Interviewer: The target is a fused DSP-PTPase phosphatase/NAD kinase-like protein from Kordiimonas sp., possibly just one domain: MKWLLVICAVLFTANASLAQQSLPPLEVPNVRQPAPNLITGGHPTRSDLEALKDTGVTTLINLQGLEESSLDEAAIADELGLRYIALPVTSRNDLTFENAEKLDAALKLAEGPTFLHCASGNRVGALMALRAFHVQKMSPSEAMKVGAEAGLTSLTSTVDELISNAREEK

The starting design is a 67-residue minibinder: MIYLIEVGKIKNKKELFELFKEVFKKLKKNGNSRFGLYIKDGKLYVLSTNKEQALKAAEIIKRLKKK

Co-folded model of the target and the binder:
Amino acid sequence: MKWLLVICAVLFTANASLAQQSLPPLEVPNVRQPAPNLITGGHPTRSDLEALKDTGVTTLINLQGLEESSLDEAAIADELGLRYIALPVTSRNDLTFENAEKLDAALKLAEGPTFLHCASGNRVGALMALRAFHVQKMSPSEAMKVGAEAGLTSLTSTVDELISNAREEK
Amino acid sequence: MIYLIEVGKIKNKKELFELFKEVFKKLKKNGNSRFGLYIKDGKLYVLSTNKEQALKAAEIIKRLKKK
């Protein structure tokens, strides 16, 4: 049986969550699925975007900035009929609770299966941890777990410090 | 609160590319992210959690689109 037929069957059941089927082969770095309707990772190729669409993804949220050559992705998303949200988080100075609120707003606008990405997936994981703490009111330890599940690795100490500092100012 | 402000339609891929380039150039020059961009059904929106940021970003984008 060709994989093409399996993809068609998945599309017929696309009103179900992505959790009903394993992810297709992707070239996305640091790929995770922290929730049934959320895939996280680094920068996708065009082929990755096509595969994600075929799996049932309806929204892209891109945290990359101009210098990361993400401009063609918006055009590809529009061509593929995907919703596209650009929410640049270009440096550690952009790891803020305000940007976590903007990410929360973007996830609510998505209303369906979503691919959330940056260059390597680390800023995604960082902002997901900040959102868990600041918006979802999770404890610091639970917020760090949410971050790790969403791709937080190299920015772990940065996020931990930001959360700790916010608690101490209270 | 989520503020979405429609700022126009996307005429073609070339306009979209140039608009994103100019908008994010202005964002970088100011040293912070003041807004997000949202595209649905060929329409462009400003996204923000702050009303004043959304209105100001929408003004900038509308001016760029008129050029």
């Amino acid at each position: 049986m060709k994989w093409l037929l399996v993809i068609c069957a998945v599309l017929f059941t696309a009103n179900a969550s992505l959790a009903q089927q394993s992810l297709p082969p992707l070239e996305v770095p640091n790929v995770r699925q922290p929730a049934p309707n959320l895939i996280t990772g680094g920068h996708p190729t065009r082929s990755d975007l096509e595969a994600l669409k075929d799996t049932g993804v309806t929204t892209l949220i891109n945290l990359q900035g101009l210098e990361e050559s993400s401009l063609d992705e918006a055009a590809i998303a529009d061509e593929l009929g995907l919703r596209y949200i650009a929410l640049p988080v270009t440096s550690r100075n952009d790891l803020t609770f305000e940007n976590a609120e903007k990410l929360d707003a973007a996830l609510k606008l998505a209303e369906g299966p979503t691919f959330l990405h940056c260059a390597s997936g680390n800023r995604v994981g960082a902002l997901m941890a900040l959102r868990a703490f600041h918006v979802q009111k999770m404890s610091p330890s639970e917020a760090m777990k949410v971050g790790a599940e969403a791709g937080l690795t190299s920015l772990t100490s940065t996020v931990d410090e930001l959360i700790s500092n916010a608690r101490e100012e209270k | 609160m989520i503020y979405l402000i429609e700022v126009g339609k996307i005429k073609n891929k070339k306009e979209l590319f140039e608009l994103f380039k100019e908008v994010f150039k202005k964002l970088k020059k100011n040293g912070n992210s003041r807004f997000g961009l949202y595209i649905k059904d060929g329409k462009l929106y400003v996204l923000s959690t702050n009303k004043e940021q959304a209105l100001k970003a929408a003004e900038i984008i509308k001016r760029l689109k008129k050029k």

Where do they meet?

Designer: The binder's second strand pairs with a target strand, Leu37 and Ile39 making backbone hydrogen bonds to target Ala86 and Tyr84. On one side, the binder's first helix covers target Leu71, Ala74 and Ala75. On the other, its sheet and loops meet the target helix running through Glu98 to Leu109. Every structure and binding effect here is a computed prediction, not a measurement.

Interviewer: The first trial pairs Glu15Lys, at a helix position with no steady target contact, with Thr49Leu, in a loop against target Glu101 and Lys102. Do they damage the interface?

Designer: No, binding likely holds, and the starting design remains the running best. Leu49 keeps the same partners and Lys15 finds none. Elsewhere, binder Lys13 gains a salt bridge to target Asp78, and binder Arg34 a hydrogen bond to target Asn93, without evident benefit.

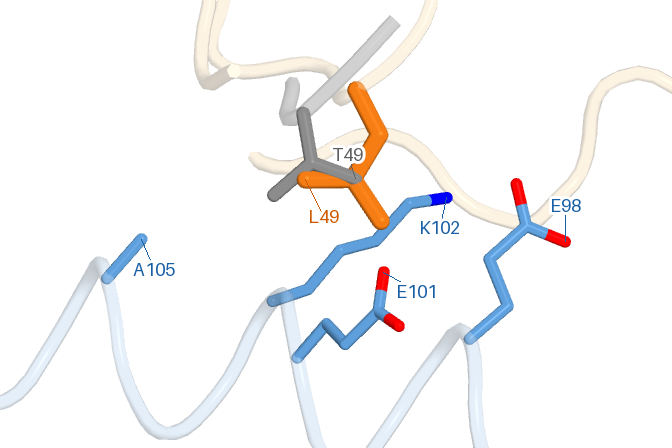
Thr49Leu near target Glu101 and Lys102, with the old side chain gray, the new one orange and target residues blue. Throughout, dashed lines are the polar contacts of just the one model drawn; the description keeps to bonds found in a majority of the models.

Interviewer: Gly36, on the pairing strand, grazes target Ala86 and Leu87. If the running best acquires Gly36Asp, which way does binding move?

Designer: Downward, most likely. The binder can no longer be placed reliably. A charge may be costly beside those nonpolar residues.

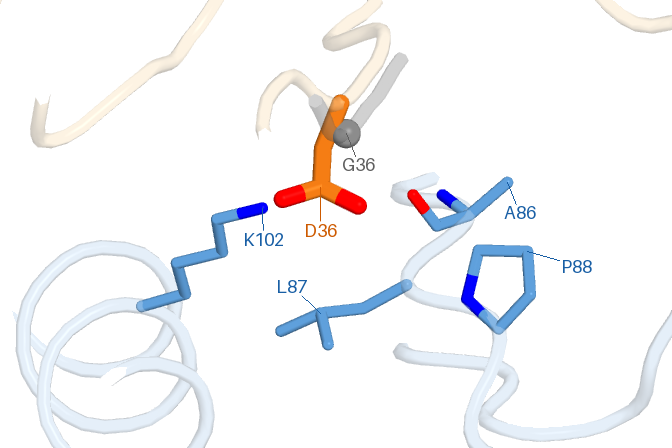
Gly36Asp near target Ala86, Leu87 and Lys102.

Interviewer: Lys13, in the first helix, rests on target Ala75, and Leu37 bonds to Ala86. What would you expect from Lys13His with Leu37Trp?

Designer: Probably no change in binding, so neither is kept. His13 adds target Leu71 and Ala74, while Trp37 keeps the backbone bond and lies against Tyr84 and Ala86. Binder Leu47 loses target Leu109 and Thr49 loses Glu101, perhaps offsetting those gains.

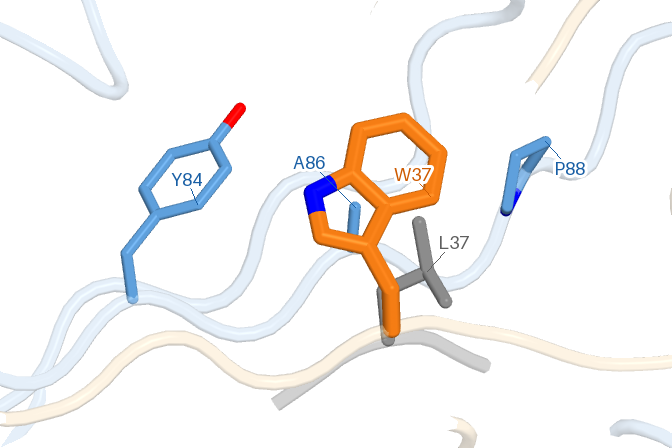
Leu37Trp near target Tyr84 and Ala86.

Interviewer: Leu4, on the first strand, touches target Leu109. Does Leu4Phe, together with Lys13Arg over Ala75, harm the interface?

Designer: Yes, binding likely suffers, and the docking becomes uncertain. Phenylalanine might crowd Leu109, but the two mutations can't be separated here.

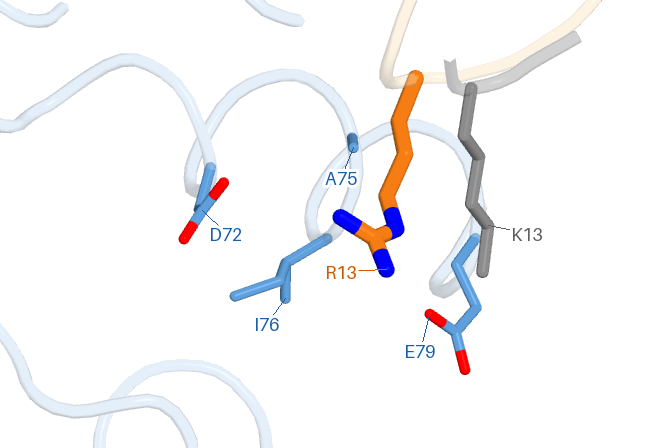
Lys13Arg near target Asp72, Ala75 and Glu79.

Interviewer: Ile2, in a loop, contacts target Ala105. Where does binding go with Ile2Lys plus Lys13Thr?

Designer: Probably down, with no dependable arrangement predicted. Lys2 puts a charge at a nonpolar contact, and Thr13 removes one near the target's acidic helix. Either could matter.

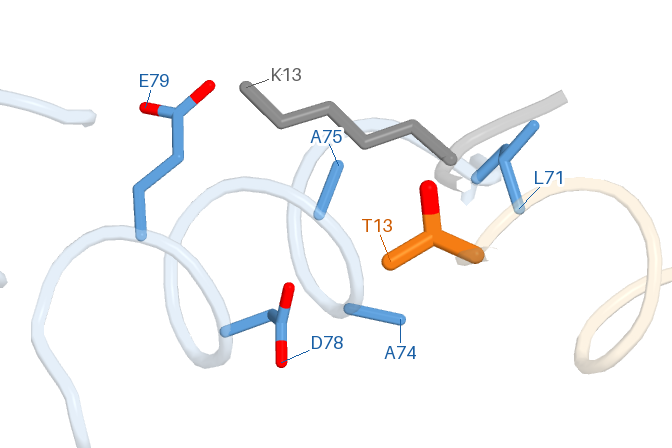
Lys13Thr near target Ala75, Asp78 and Glu79.

Interviewer: Now Lys25Met, Ile39Trp, Lys40Ser and Thr49Gln. Lys25 has no steady partner, Ile39 pairs with and leans on target Tyr84, Lys40 sits near the like-charged Arg83, and Thr49 meets Glu101 and Lys102. What should they do to binding?

Designer: Probably weaken it. No convincing complex emerges. Tryptophan may be too bulky beside Tyr84, though nothing isolates it.

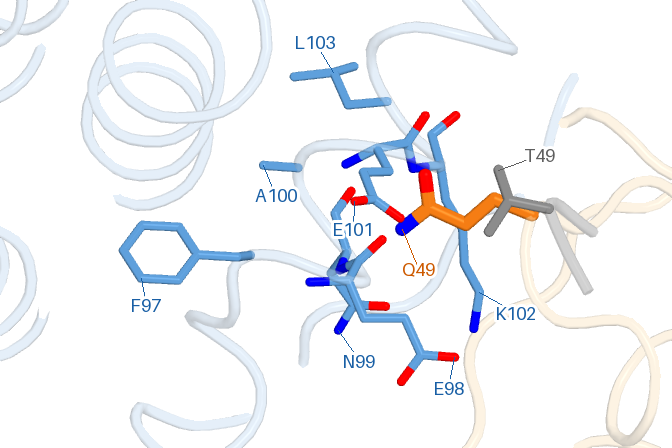
Thr49Gln near target Glu98, Glu101 and Lys102.

Interviewer: Does Lys40Phe alone, removing that strand's positive charge near target Arg83, hurt the interface?

Designer: Yes, binding likely suffers, and the binder's position becomes doubtful. Relieving the repulsion seems insufficient in this design, and the contacts don't explain the loss.

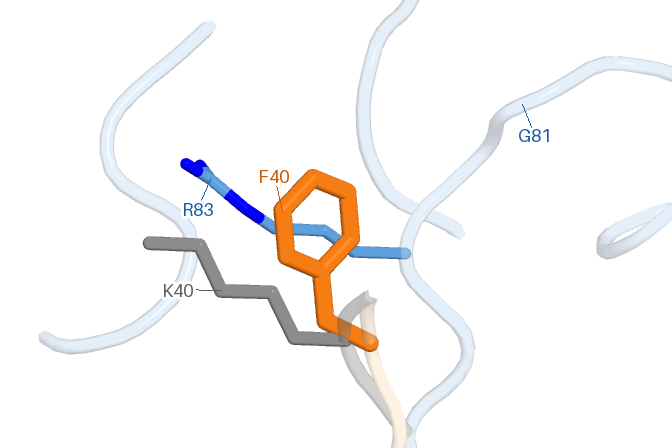
Lys40Phe near target Gly81 and Arg83.

Interviewer: Back at the glycine skimming target Ala86 and Leu87, which direction does Gly36Ile take binding?

Designer: Downward, most likely, without a trustworthy placement. Since a nonpolar replacement also loses ground, the difficulty may be limited room where the strands meet.

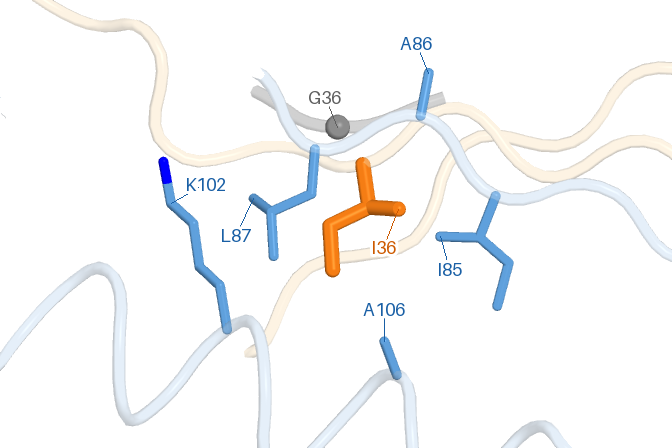
Gly36Ile near target Ala86, Leu87 and Lys102.

Interviewer: Tyr38, on the same strand, lies against target Ile85. What do you expect of Tyr38Met?

Designer: Probably weaker binding, and the model doesn't settle on a complex. A flexible methionine may cover Ile85 less well than a flat ring.

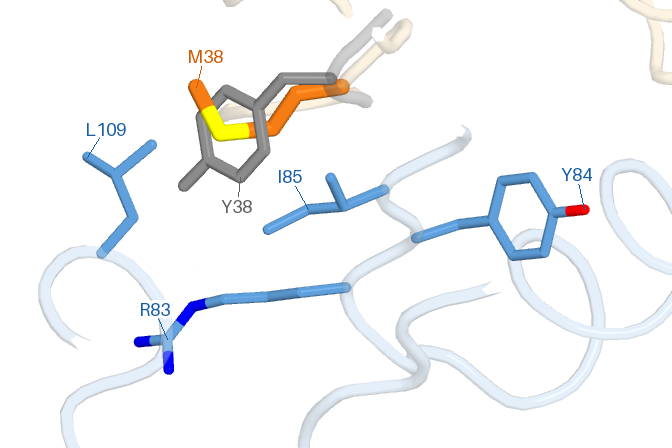
Tyr38Met near target Arg83, Ile85 and Leu109.

Interviewer: In the first helix, Phe17 touches target Leu71, Phe20 spans Leu71, Ala74, Tyr84 and Ala86, and Lys21 brushes Leu66. In the second, Gln53 hydrogen-bonds to target Glu98. Do Phe17Gln, Phe20Gln, Lys21Pro and Gln53Arg damage the interface?

Designer: Yes, predicted binding falls and the fit becomes unreliable. Losing Phe20's broad hydrophobic contact and putting proline inside a helix are both plausible causes.

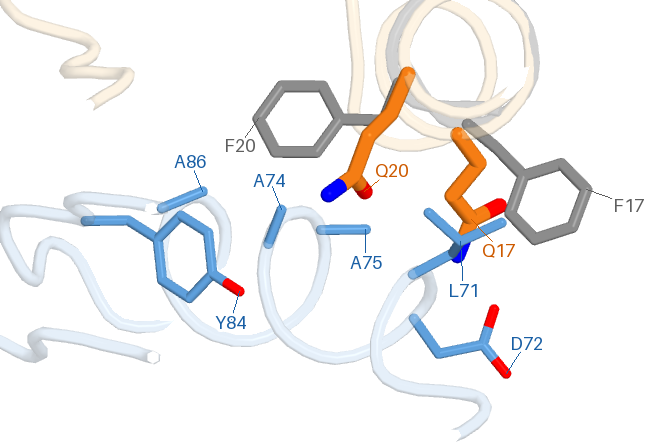
Phe20Gln and Phe17Gln near target Leu71, Ala74, Tyr84 and Ala86.

Interviewer: With Lys40Tyr, again opposite target Arg83, which way does binding move?

Designer: Most likely down, with the binding mode unresolved. Neither aromatic ring helps by itself on the starting design, for reasons the contacts don't reveal.

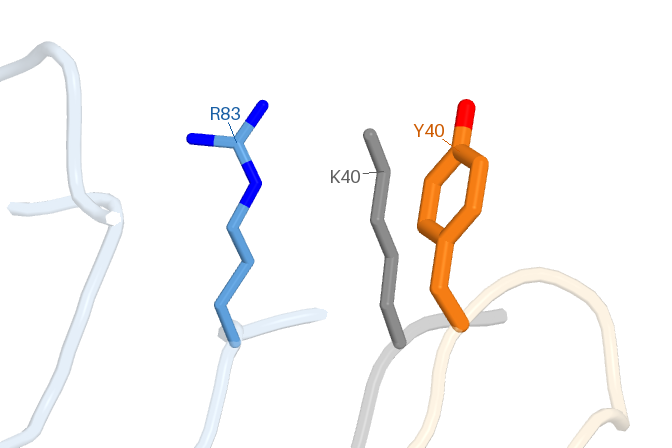
Lys40Tyr near target Arg83.

Interviewer: Take Phe17Trp at the Leu71 contact, Lys25Met at a position without a partner, Leu37Ser opposite target Ala86, and Gly42Asn in a loop grazing target Asp78. What would they do?

Designer: Probably nothing to binding overall, so the starting design stays. Trp17 adds target Leu66, Asn42's backbone bonds to Asp78, and Met25 remains unengaged. Binder Ile2 gains Leu109, while Phe24, Leu47 and Thr49 each lose a contact. Ser37 keeps the bond to Ala86, as tryptophan did, suggesting this position works mainly through its backbone.

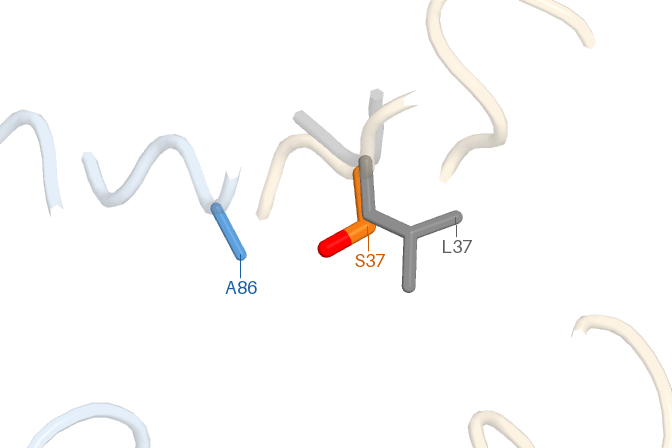
Leu37Ser near target Ala86.

Interviewer: Ile2 and Lys13 rest on target Ala105 and Ala75. Is Ile2Leu with Lys13Phe harmful?

Designer: Yes, binding likely suffers, and no orientation is credible. Phenylalanine may suit the nearby acidic residues poorly, but the altered branching at position 2 could also contribute.

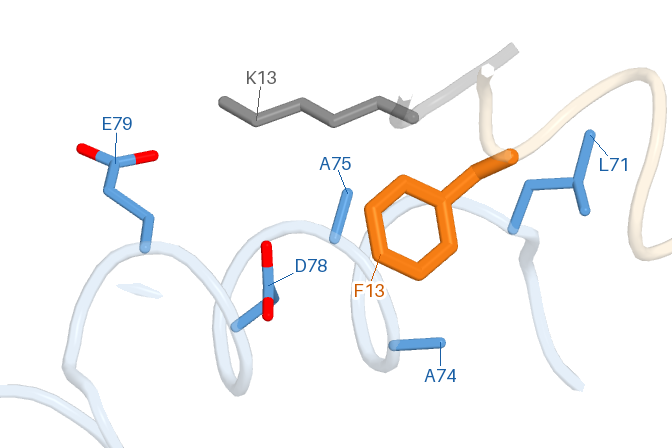
Lys13Phe near target Ala75, Asp78 and Glu79.

Interviewer: Consider Phe17Ser, Lys21Arg, Phe35Thr and Lys40Phe. Phe17 touches target Leu71, Lys21 brushes Leu66, the loop residue Phe35 skims Pro88 and Lys102, and Lys40 faces Arg83. Where does binding go?

Designer: Sharply upward, most likely, making this the running best. Arg21 settles against Leu66, and Phe40 against Leu82 and Arg83. Ser17 only grazes Asp72 and Ala75, and Thr35 only Pro88. Elsewhere, binder Tyr38 hydrogen-bonds to Arg83, Arg34 bonds to Asn93, and Leu16 reaches Asp78. Lys40Phe was unfavorable alone, so its ring may need these companions to sit well against the arginine. No single mutation can take the credit.

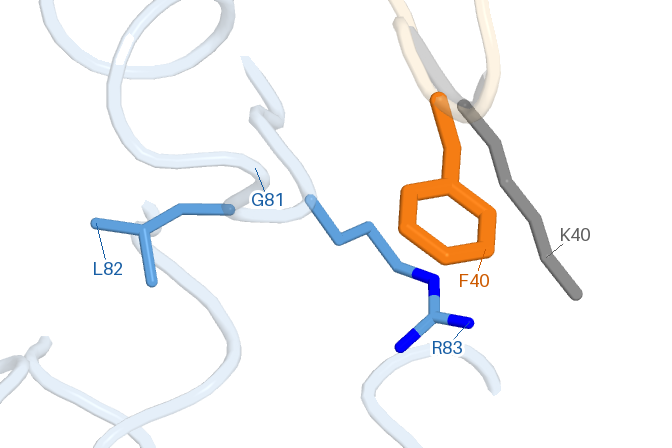
Lys40Phe near target Gly81, Leu82 and Arg83.

Interviewer: In this design, Lys13 forms a salt bridge with target Glu79. The loop residue Arg34 forms one with target Asp94, hydrogen-bonds to Asn93's backbone, and uses its own backbone to bond to Lys102. What do you expect from Lys13Arg with Arg34Gly?

Designer: Probably much stronger binding, and both are carried forward. Arg13 keeps the salt bridge and lies on Ala75, Gly34 retains only the Lys102 bond, and binder Leu47 gains target Ala106. Glycine may let the loop relax, but the contacts don't explain so large a gain. Lys13Arg was also in an unfavorable pair earlier, so context seems to matter.

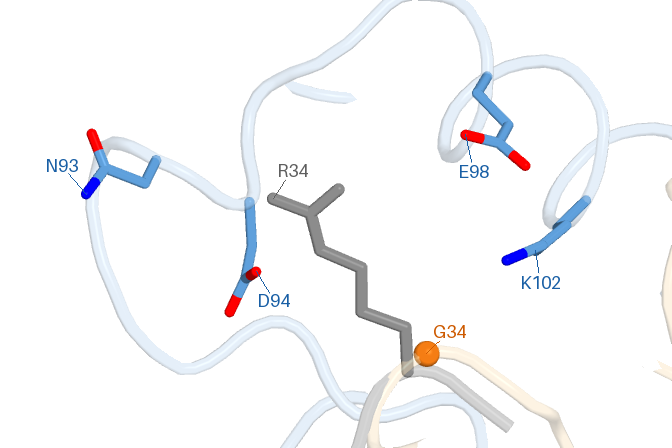
Arg34Gly near target Asn93, Asp94 and Lys102.

Interviewer: Val23, in the first helix, has no steady target contact. Does Val23Ser damage the interface?

Designer: No, it likely benefits binding, and it joins the running best. Ser23 has no steady partner either, so contacts offer no explanation. The effect may come through the binder's own helix packing.

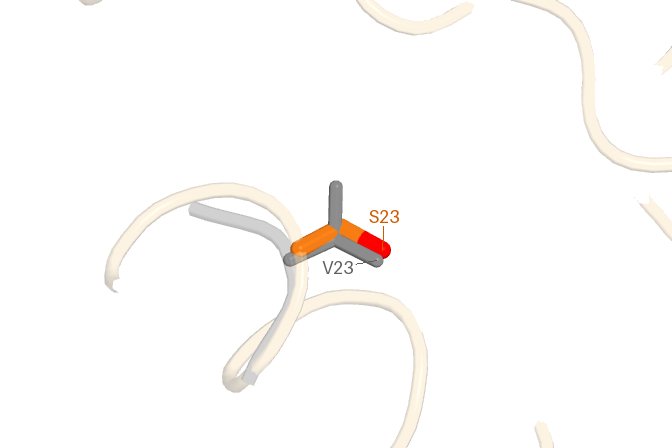
Val23Ser, with no target residue close enough to be drawn.

Interviewer: Arg13 now rests on target Ala75 and Glu79, and Lys25 on Leu66. Gly36 skims Ala86 and Leu87, while Tyr38 bonds to Arg83 and covers it, Ile85 and Leu109. Which way does binding move with Arg13Ile, Lys25Arg, Gly36Ile and Tyr38Glu?

Designer: Steeply downward, most likely, so none is kept. Ile13 loses Glu79, and Arg25 loses Leu66. Ile36 finds room against Leu87 and Lys102, and Glu38 forms a salt bridge with Arg83. But Glu38 gives up Leu109, as do binder Ile2 and Leu4, and Leu16 leaves Asp78. Ile36 may wedge the sheet away, or the missing ring may loosen it.

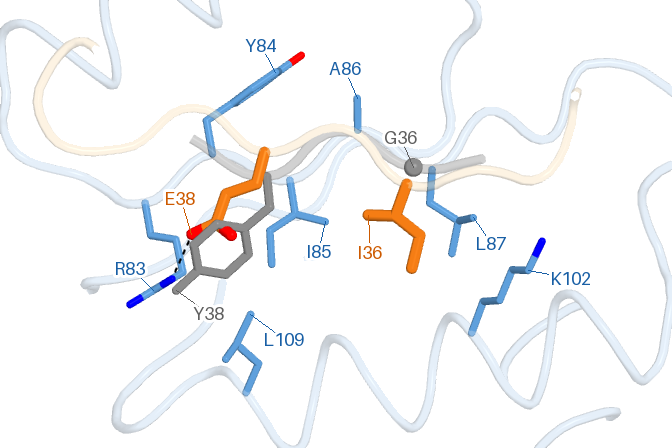
Tyr38Glu and Gly36Ile near target Arg83, Ile85, Leu87 and Leu109.

Interviewer: Which design is best overall?

Designer: The one carrying Lys13Arg, Phe17Ser, Lys21Arg, Val23Ser, Arg34Gly, Phe35Thr and Lys40Phe. It is predicted to bind far better than the start, with a confidently modelled interface: MIYLIEVGKIKNRKELSELFRESFKKLKKNGNSGTGLYIFDGKLYVLSTNKEQALKAAEIIKRLKKK

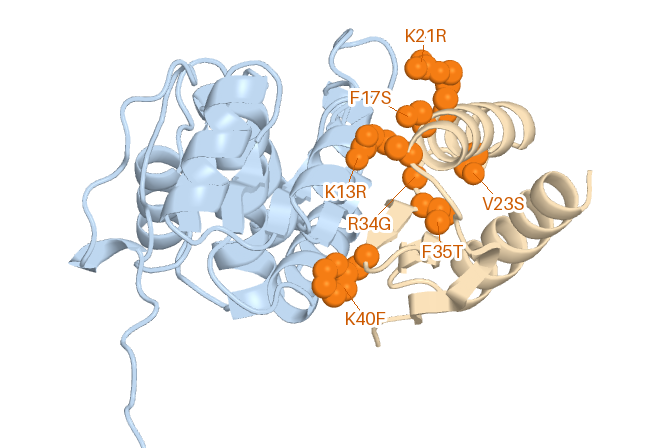
The whole final complex, with the target pale blue, the binder pale orange and side chains that differ from the start as orange spheres.

Interviewer: What does this target want from a binder?

Designer: The predictions favor a strand pairing through binder positions 37 and 39 with target Ala86 and Tyr84, flanked by hydrophobic packing. Binder Phe20 and Phe24 cover target Ala74, Tyr84, Ala86 and Pro88. Opposite them, the aliphatic Ile2, Leu4 and Leu47 cover Ala105, Ala106 and Leu109. Tyr38 links target Arg83, Ile85 and Leu109, while Phe40 suits Leu82 and Arg83, though only alongside other mutations.

Around the rim, they favor long basic side chains at binder position 13, near target Glu79, and at 21 and 25, against Leu66. Small residues fit at 17, where serine hydrogen-bonds to target Asp72, and at 23, 34 and 35, although only Val23Ser was tried alone.

They argue against replacing Gly36 with aspartate or isoleucine, removing Tyr38's ring, or loosening the packing on Leu109. An added salt bridge is no guarantee of better predicted binding.